# Fitting a nanobody to an HMA domain

Let's begin with a glutamine. It sits on our target just where a helix gives way to a loop, and it offers a partner both a side-chain amide and a backbone to hydrogen-bond with. The target is the HMA domain of a protein from Bacillota, and the binder is a nanobody of 117 residues. Every structure and binding effect you will meet here is predicted by computer, not measured in a laboratory.

Here is the target: MADLVATSLKVYGMRDAAAAQRAYDALRQIDGVQQISMNVTLRRINVTHTPRRGITQELVAALRSLGFYAQQKG

And here is the starting nanobody: QVQLQESGGGLVQPGGSLRLSCAASGFTSSINSMRWYRQAPGEEREFVAFIYVDINIPNYADSVKGRFTISRDNGKNTLYLQMNSLKPEDTAVYFCVASLPGYRKSWGQGTQVTVSS

Backbone model:
Amino acid sequence: MADLVATSLKVYGMRDAAAAQRAYDALRQIDGVQQISMNVTLRRINVTHTPRRGITQELVAALRSLGFYAQQKG
Amino acid sequence: QVQLQESGGGLVQPGGSLRLSCAASGFTSSINSMRWYRQAPGEEREFVAFIYVDINIPNYADSVKGRFTISRDNGKNTLYLQMNSLKPEDTAVYFCVASLPGYRKSWGQGTQVTVSS
């Protein structure tokens, strides 16, 4: 059984479907990411991923580098 | 297809420096981003640094900020990792990874870095 955890992100800047797709693509490129659930209305992205050192920082940095505001939430 | 070859690893004393290279070949224009990960024996893989090819903005793990610098050579499709102020905790195999269209990834074979007195 895979050992998976979830990280919840608050994300601003997903103004339309194309922006949401760019955010999805950026997170999908990261090693260990298995599922991404997006709620644009609530400005939330939930990422199911393997646990490894630095992955949550990597998720946030990927979005911020593309111009989104992104912050890990509990 | 994209192929990656790392080099530049070795044995160095604490406080020393090494420069890792990752040479990319094949359809390198398809690369979206490049990353360094590292893995020590018995440990899970750890994020080190990444860069998006188009915007060329480097990003680092907190554990290496201020000591490591990621960069790309525009003309040679080569990713670099300059590692300064090395600590024993930096001992690991370092992997270069390219992200490609269709959520595909190409991995290098890895290069060993050992920091020991």

We number sequentially along each chain, without an antibody scheme. Our glutamine is the target's Gln29, and the nanobody's CDR1 and CDR3 meet over it. The loop just beyond carries Asp31. CDR2 lies on a second target helix, around Ala61, Ala62 and Ser65, while the framework reaches a loop bearing Arg52 and Arg53. A script chooses the mutations, and we compare each mutant with the parent, meaning the best design up to that point.

## Ser99Asn

We start in CDR3 with Ser99Asn, and the mutant ranks better than its parent. Serine only rests against the target's Gln29. Asparagine keeps that contact and adds a hydrogen bond to the glutamine's backbone, while the binder's Arg35 also picks up a bond to Gln29. The slightly longer reach of the amide probably helps. This mutant becomes the parent.

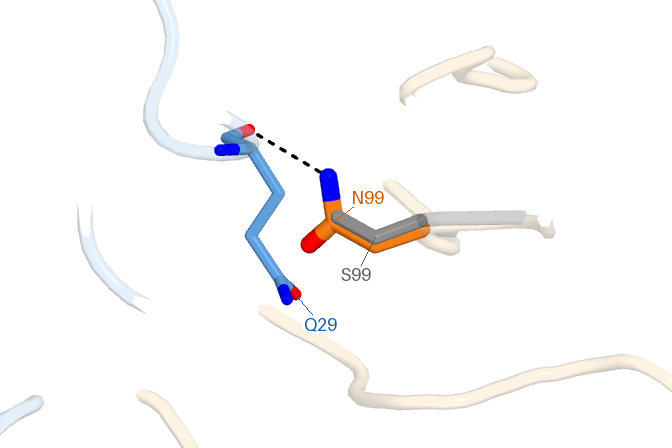
Ser99Asn beside the target's Gln29, with the old side chain in gray, the new one in orange and target residues in blue. Here and below, any dashes link polar atoms that lie close in one sampled model; the text goes by what most predictions agree on, which may be fewer bonds.

## Lys105Arg

Further along CDR3, Lys105Arg ranks about level with the parent. Both side chains bond to the target backbone at Gln29 and lie against Asp31, and arginine adds a salt bridge to that aspartate. Elsewhere, though, the binder's Asp62 gives up a hydrogen bond to the target's Gln57, which may offset the gain. We keep lysine.

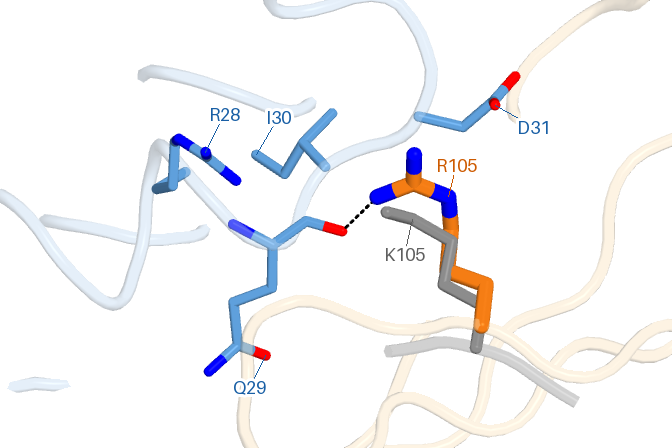
Lys105Arg with target residues Arg28 through Asp31.

## Tyr103Phe

Tyr103Phe, also in CDR3, is predicted to diminish binding. The tyrosine lies across the target's Tyr24, Asp25 and Arg28, and hydrogen-bonds to Asp25. Phenylalanine still covers Asp25 and Arg28, but it trades Tyr24 for Gln29 and has no hydroxyl to offer the aspartate. That hydroxyl seems to matter, and tyrosine stays.

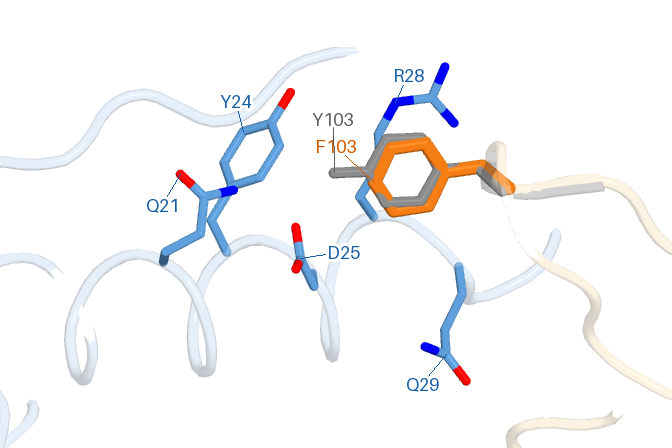
Tyr103Phe with the target's Tyr24, Asp25, Arg28 and Gln29.

## Asn32Lys and Lys105Ser

Now take two together, Asn32Lys in CDR1 and Lys105Ser in CDR3. This mutant badly underperforms in silico. Position 32 only grazes the target's Gln29 with either residue. Serine at 105 loses both the backbone bond to Gln29 and the contact with Asp31. The binder's Ser33 and Arg35 also let go of Gln29, and Tyr103 leaves the target's Tyr24. This mutant alone cannot tell us how to divide the blame, and we keep neither mutation.

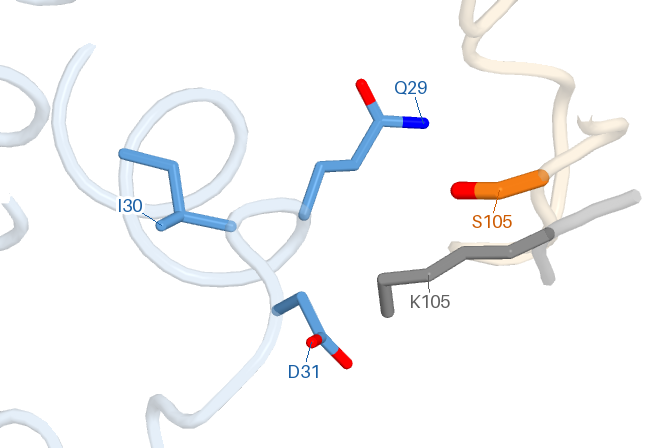
Lys105Ser with the target's Gln29, Ile30 and Asp31.

## Tyr52Ser

Over in CDR2, Tyr52Ser ranks far worse. The parent's tyrosine nestles against the target's Ala62, Ser65 and Leu66 and hydrogen-bonds to the backbone of Ala62. With serine, the complex cannot be modelled reliably, so we have no new contacts to read. Presumably such a short side chain can neither cover that patch nor reach the backbone. The parent stands.

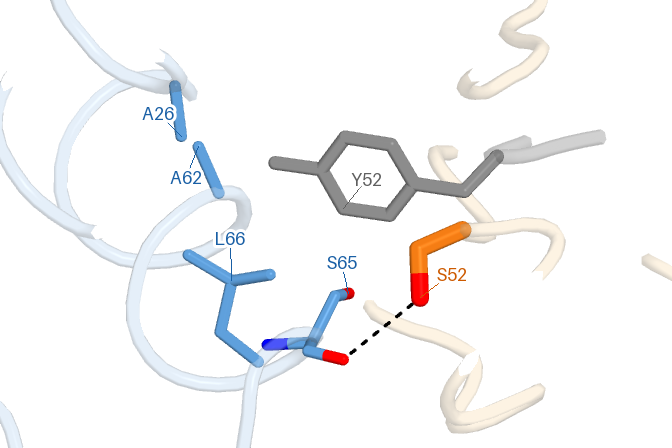
Tyr52Ser with the target's Ala26, Ala62, Ser65 and Leu66.

## Tyr52His and Asn99Ile

Pair Tyr52His with Asn99Ile, and the mutant is predicted to bind much more weakly. Again, no trustworthy arrangement emerges. Histidine is a smaller ring than the tyrosine that spans the target's Ala62 and Leu66, and isoleucine's side chain cannot hydrogen-bond to Gln29. Either could be responsible, and both are dropped.

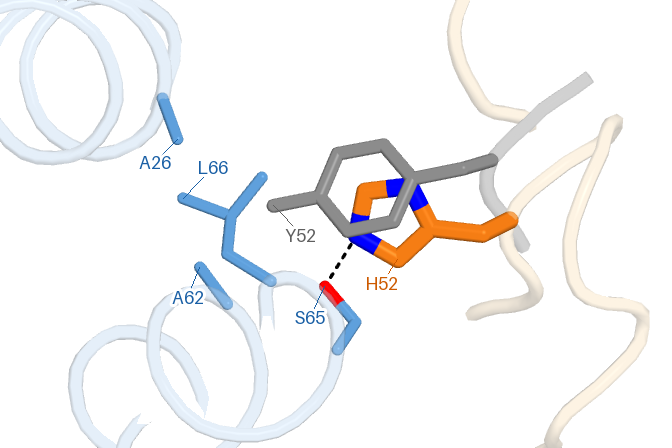
Tyr52His with the target's Ala26, Ala62, Ser65 and Leu66.

## Lys105Gly

With Lys105Gly, the mutant ranks far below the parent. Glycine makes no lasting contact where lysine held the target's Gln29 and Asp31. The neighbors rearrange, and the binder's Asn32, Gly102 and Arg104 find new hydrogen bonds. But its Arg45 loses a salt bridge to Asp31, and Tyr103 loses its bond to Asp25 and its contact with Tyr24. We can infer that the lysine helps seat this whole region, so it stays.

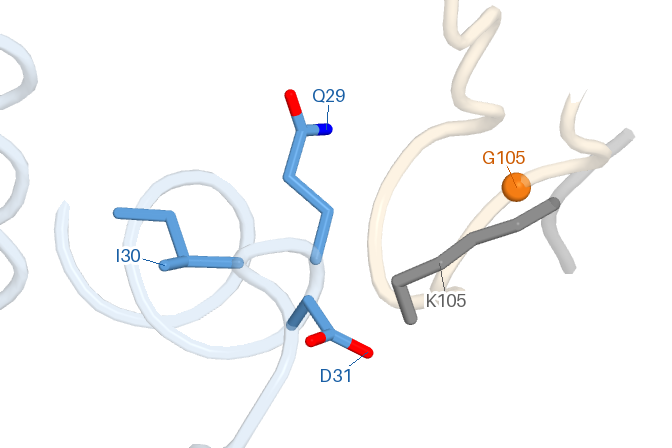
Lys105Gly with the target's Gln29, Ile30 and Asp31.

## Asn32Lys

On its own, Asn32Lys underperforms in silico. Old and new side chains both merely brush the target's Gln29, yet the binder's Arg35 and Asn99 lose their hydrogen bonds to it, so the effect looks indirect. The drop is smaller than with Lys105Ser alongside, which suggests the serine carried a cost of its own. We retain Asn32.

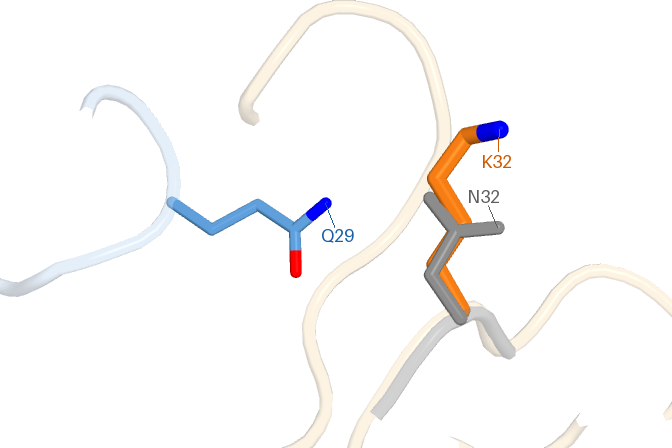
Asn32Lys beside the target's Gln29.

## Ser33Thr

Next door in CDR1, Ser33Thr is predicted to boost binding. Both hydroxyls hydrogen-bond to the target's Gln29, and the contacts don't explain the gain. In fact, the binder's Arg35 and Lys105 lose their bonds to Gln29, and Asp62 loses one to Gln57. Even so, this is our new parent, carrying Thr33 and Asn99.

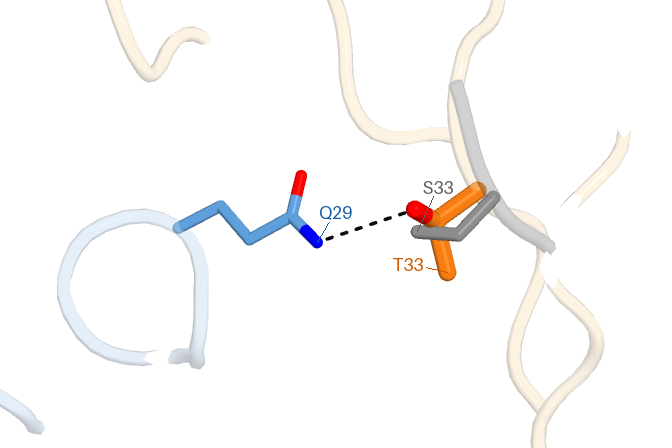
Ser33Thr beside the target's Gln29.

## Tyr103Asn

Back in CDR3, Tyr103Asn is predicted to diminish binding sharply. In this parent, tyrosine stretches over the target's Tyr24, Asp25, Arg28 and Gln29 and bonds to Asp25. Asparagine touches only Arg28, and a restored bond between the binder's Asp62 and Gln57 does not compensate. Remembering phenylalanine, we can infer that this position needs both the broad ring and its hydroxyl. Tyrosine remains.

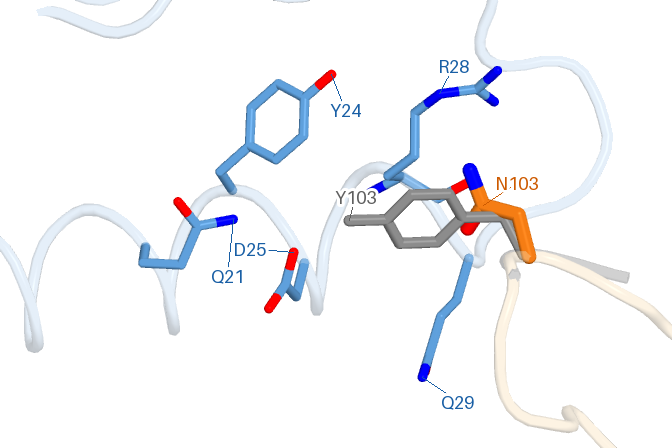
Tyr103Asn with the target's Tyr24, Asp25, Arg28 and Gln29.

## Ile55Asn and Lys105Arg

Combine Ile55Asn in CDR2 with Lys105Arg, and the mutant outperforms the parent in silico. Isoleucine hardly reaches the target's Ser65 and Leu66, whereas asparagine hydrogen-bonds to the backbone of Ser65. At 105, the lysine now only leans on Asp31. Arginine adds a salt bridge there and recovers the backbone bond to Gln29. Meanwhile, the binder's Tyr37 loses a bond to the target's Arg52.

It is tempting to credit Asn55, since arginine alone made little difference earlier. But that was a different parent, and we have no mutant that isolates Asn55. Both mutations go forward.

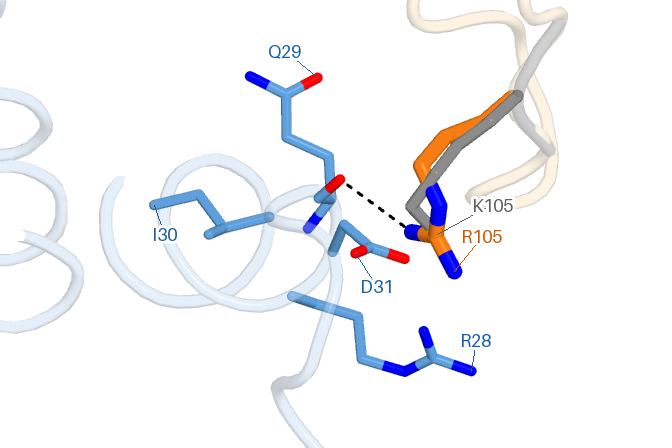
Lys105Arg with target residues Arg28 through Asp31.

## Asn99His

Asn99His ranks far worse than this new parent. Histidine keeps asparagine's packing and backbone bond at the target's Gln29 and even adds another hydrogen bond to it, while the binder's Tyr37 regains its bond to Arg52. So the contacts do not account for the result. Perhaps the ring is too bulky here. We stay with asparagine.

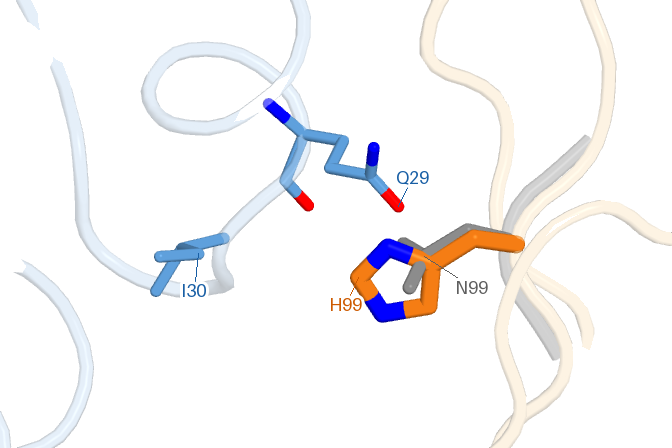
Asn99His with the target's Gln29 and Ile30.

## Thr33Asn and Arg105Phe

The mutant carrying Thr33Asn and Arg105Phe is predicted to bind far more weakly. Asparagine at 33 preserves the hydrogen bond to the target's Gln29. Phenylalanine lies along Gln29, Ile30 and Asp31, but can supply neither arginine's backbone bond nor its salt bridge. Framework residues Glu44 and Phe47 also slip off the target's Arg52 and Gln57, respectively. The lost charge is a plausible cause, though we cannot separate the two mutations. Neither is kept.

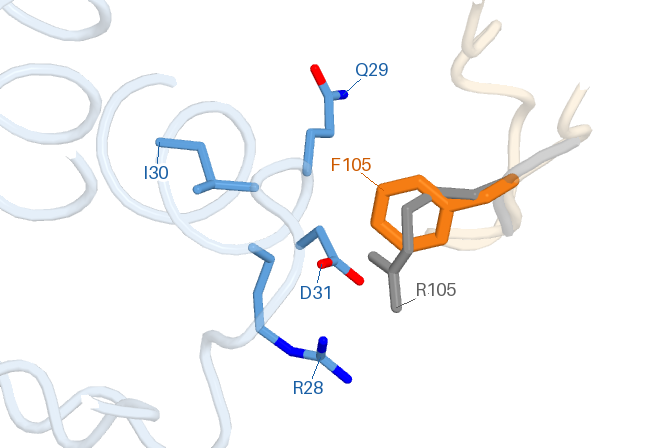
Arg105Phe with target residues Arg28 through Asp31.

## Arg105Glu

Reverse the charge with Arg105Glu, and the mutant underperforms heavily in silico. The prediction no longer settles on a dependable complex. Glutamate would put a negative charge where arginine paired with the target's Asp31, and it cannot donate a hydrogen bond to the Gln29 backbone. Repulsion is a natural reading, and arginine stays.

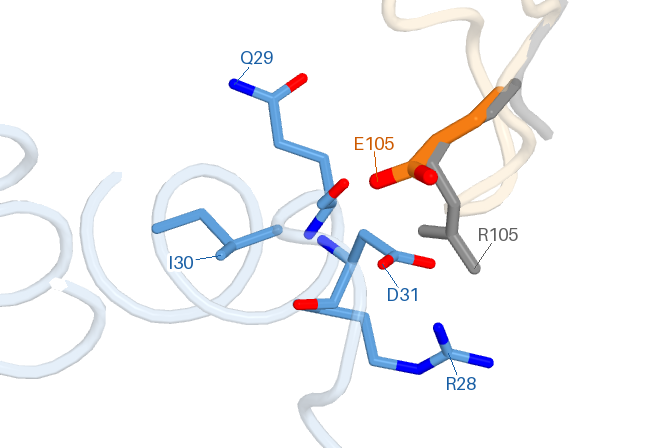
Arg105Glu, laid onto the parent's pose, with target residues Arg28 through Asp31.

## Thr33Ser

Returning to the original residue with Thr33Ser leaves predicted binding essentially unchanged. Either hydroxyl bonds to the target's Gln29, and no other contact shifts. Threonine's earlier advantage may therefore have depended on its surroundings. The parent keeps Thr33.

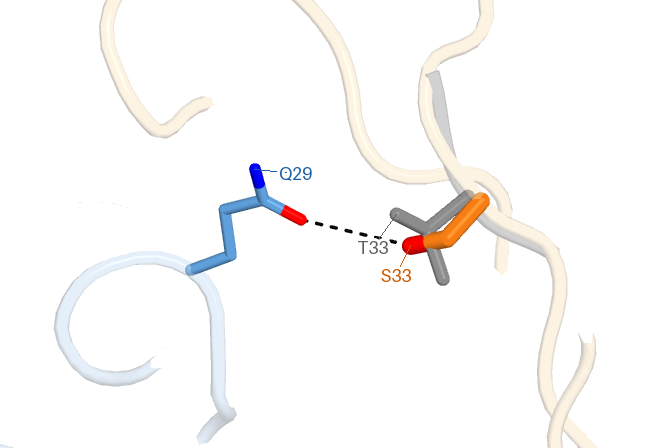
Thr33Ser beside the target's Gln29.

## Asn99Ser and Arg105Thr

Together, Asn99Ser and Arg105Thr are predicted to diminish binding greatly. Serine still touches and bonds to the target's Gln29, but no longer through its backbone. Threonine only skims Gln29 and abandons Asp31. The binder's Tyr37 gains contacts with the target's Asp31 and Arg52, without rescuing the mutant. Both shortened side chains may contribute, and we discard the pair.

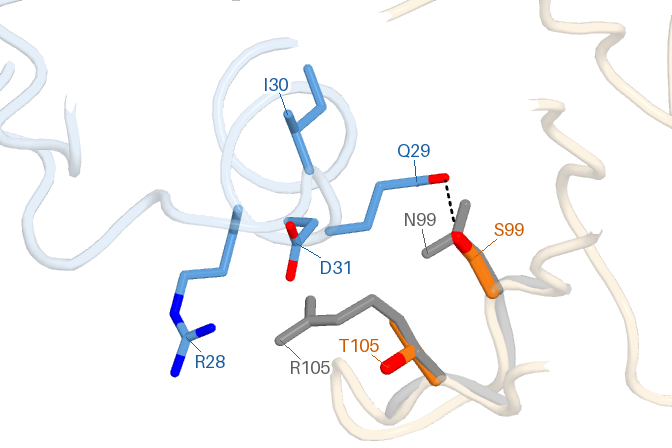
Arg105Thr and Asn99Ser with target residues Arg28 through Asp31.

## Arg35Gln and Tyr52Leu

Arg35Gln in CDR1, along with Tyr52Leu in CDR2, ranks far worse. We get no credible model of this complex. Glutamine lacks the charge for arginine's salt bridge to the target's Glu58. Leucine is hydrophobic, but has no hydroxyl to reach the backbone of Ala62. We cannot say which loss weighs more, and the parent is unchanged.

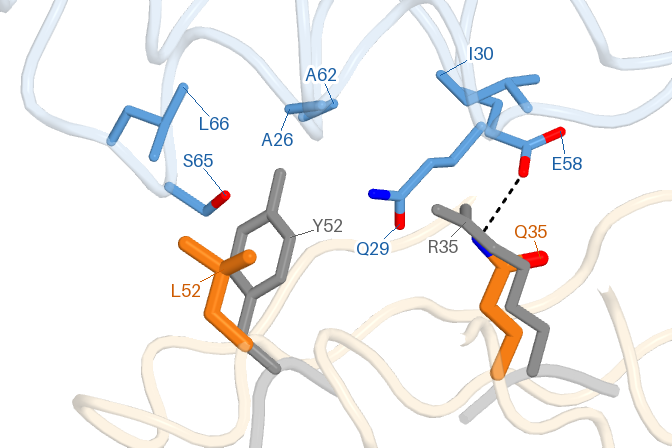
Tyr52Leu and Arg35Gln with target residues including Glu58, Ala62, Ser65 and Leu66.

## What this target wants

Our best design carries Ser33Thr, Ile55Asn, Ser99Asn and Lys105Arg. It ranks far better than the starting nanobody, and its interface is predicted with confidence.

Here is its sequence: QVQLQESGGGLVQPGGSLRLSCAASGFTSSINTMRWYRQAPGEEREFVAFIYVDNNIPNYADSVKGRFTISRDNGKNTLYLQMNSLKPEDTAVYFCVANLPGYRRSWGQGTQVTVSS

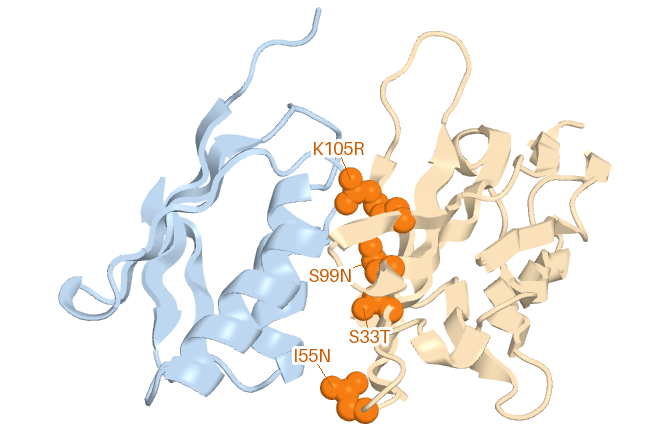
The final complex, with the target in pale blue, the binder in pale orange and side chains that differ from the start as orange spheres.

So what do the predictions favor? Around the target's Gln29, they favor compact polar side chains: threonine or serine at binder position 33, and asparagine at 99 to reach the backbone. Facing Asp31, they favor a long, positive side chain at 105, either arginine or lysine.

They also favor tyrosine at 103, over the target's Asp25 and Arg28, and at 52, over Ala62, Ser65 and Leu66. In each place the ring covers a stretch of helix while the hydroxyl finds a partner. Asn55 bonds to the Ser65 backbone and Arg35 pairs with Glu58, though neither is tested alone. The unmutated framework supplies the rest, including Arg45 against the target's Asp31, Phe47 along the backbone of Arg53, and Glu43 paired with that same arginine.

The predictions argue against replacing either tyrosine, against short, uncharged or acidic residues at 105, and against histidine at 99 or lysine at 32. And as that histidine shows, an extra hydrogen bond in a model does not by itself make a design rank better.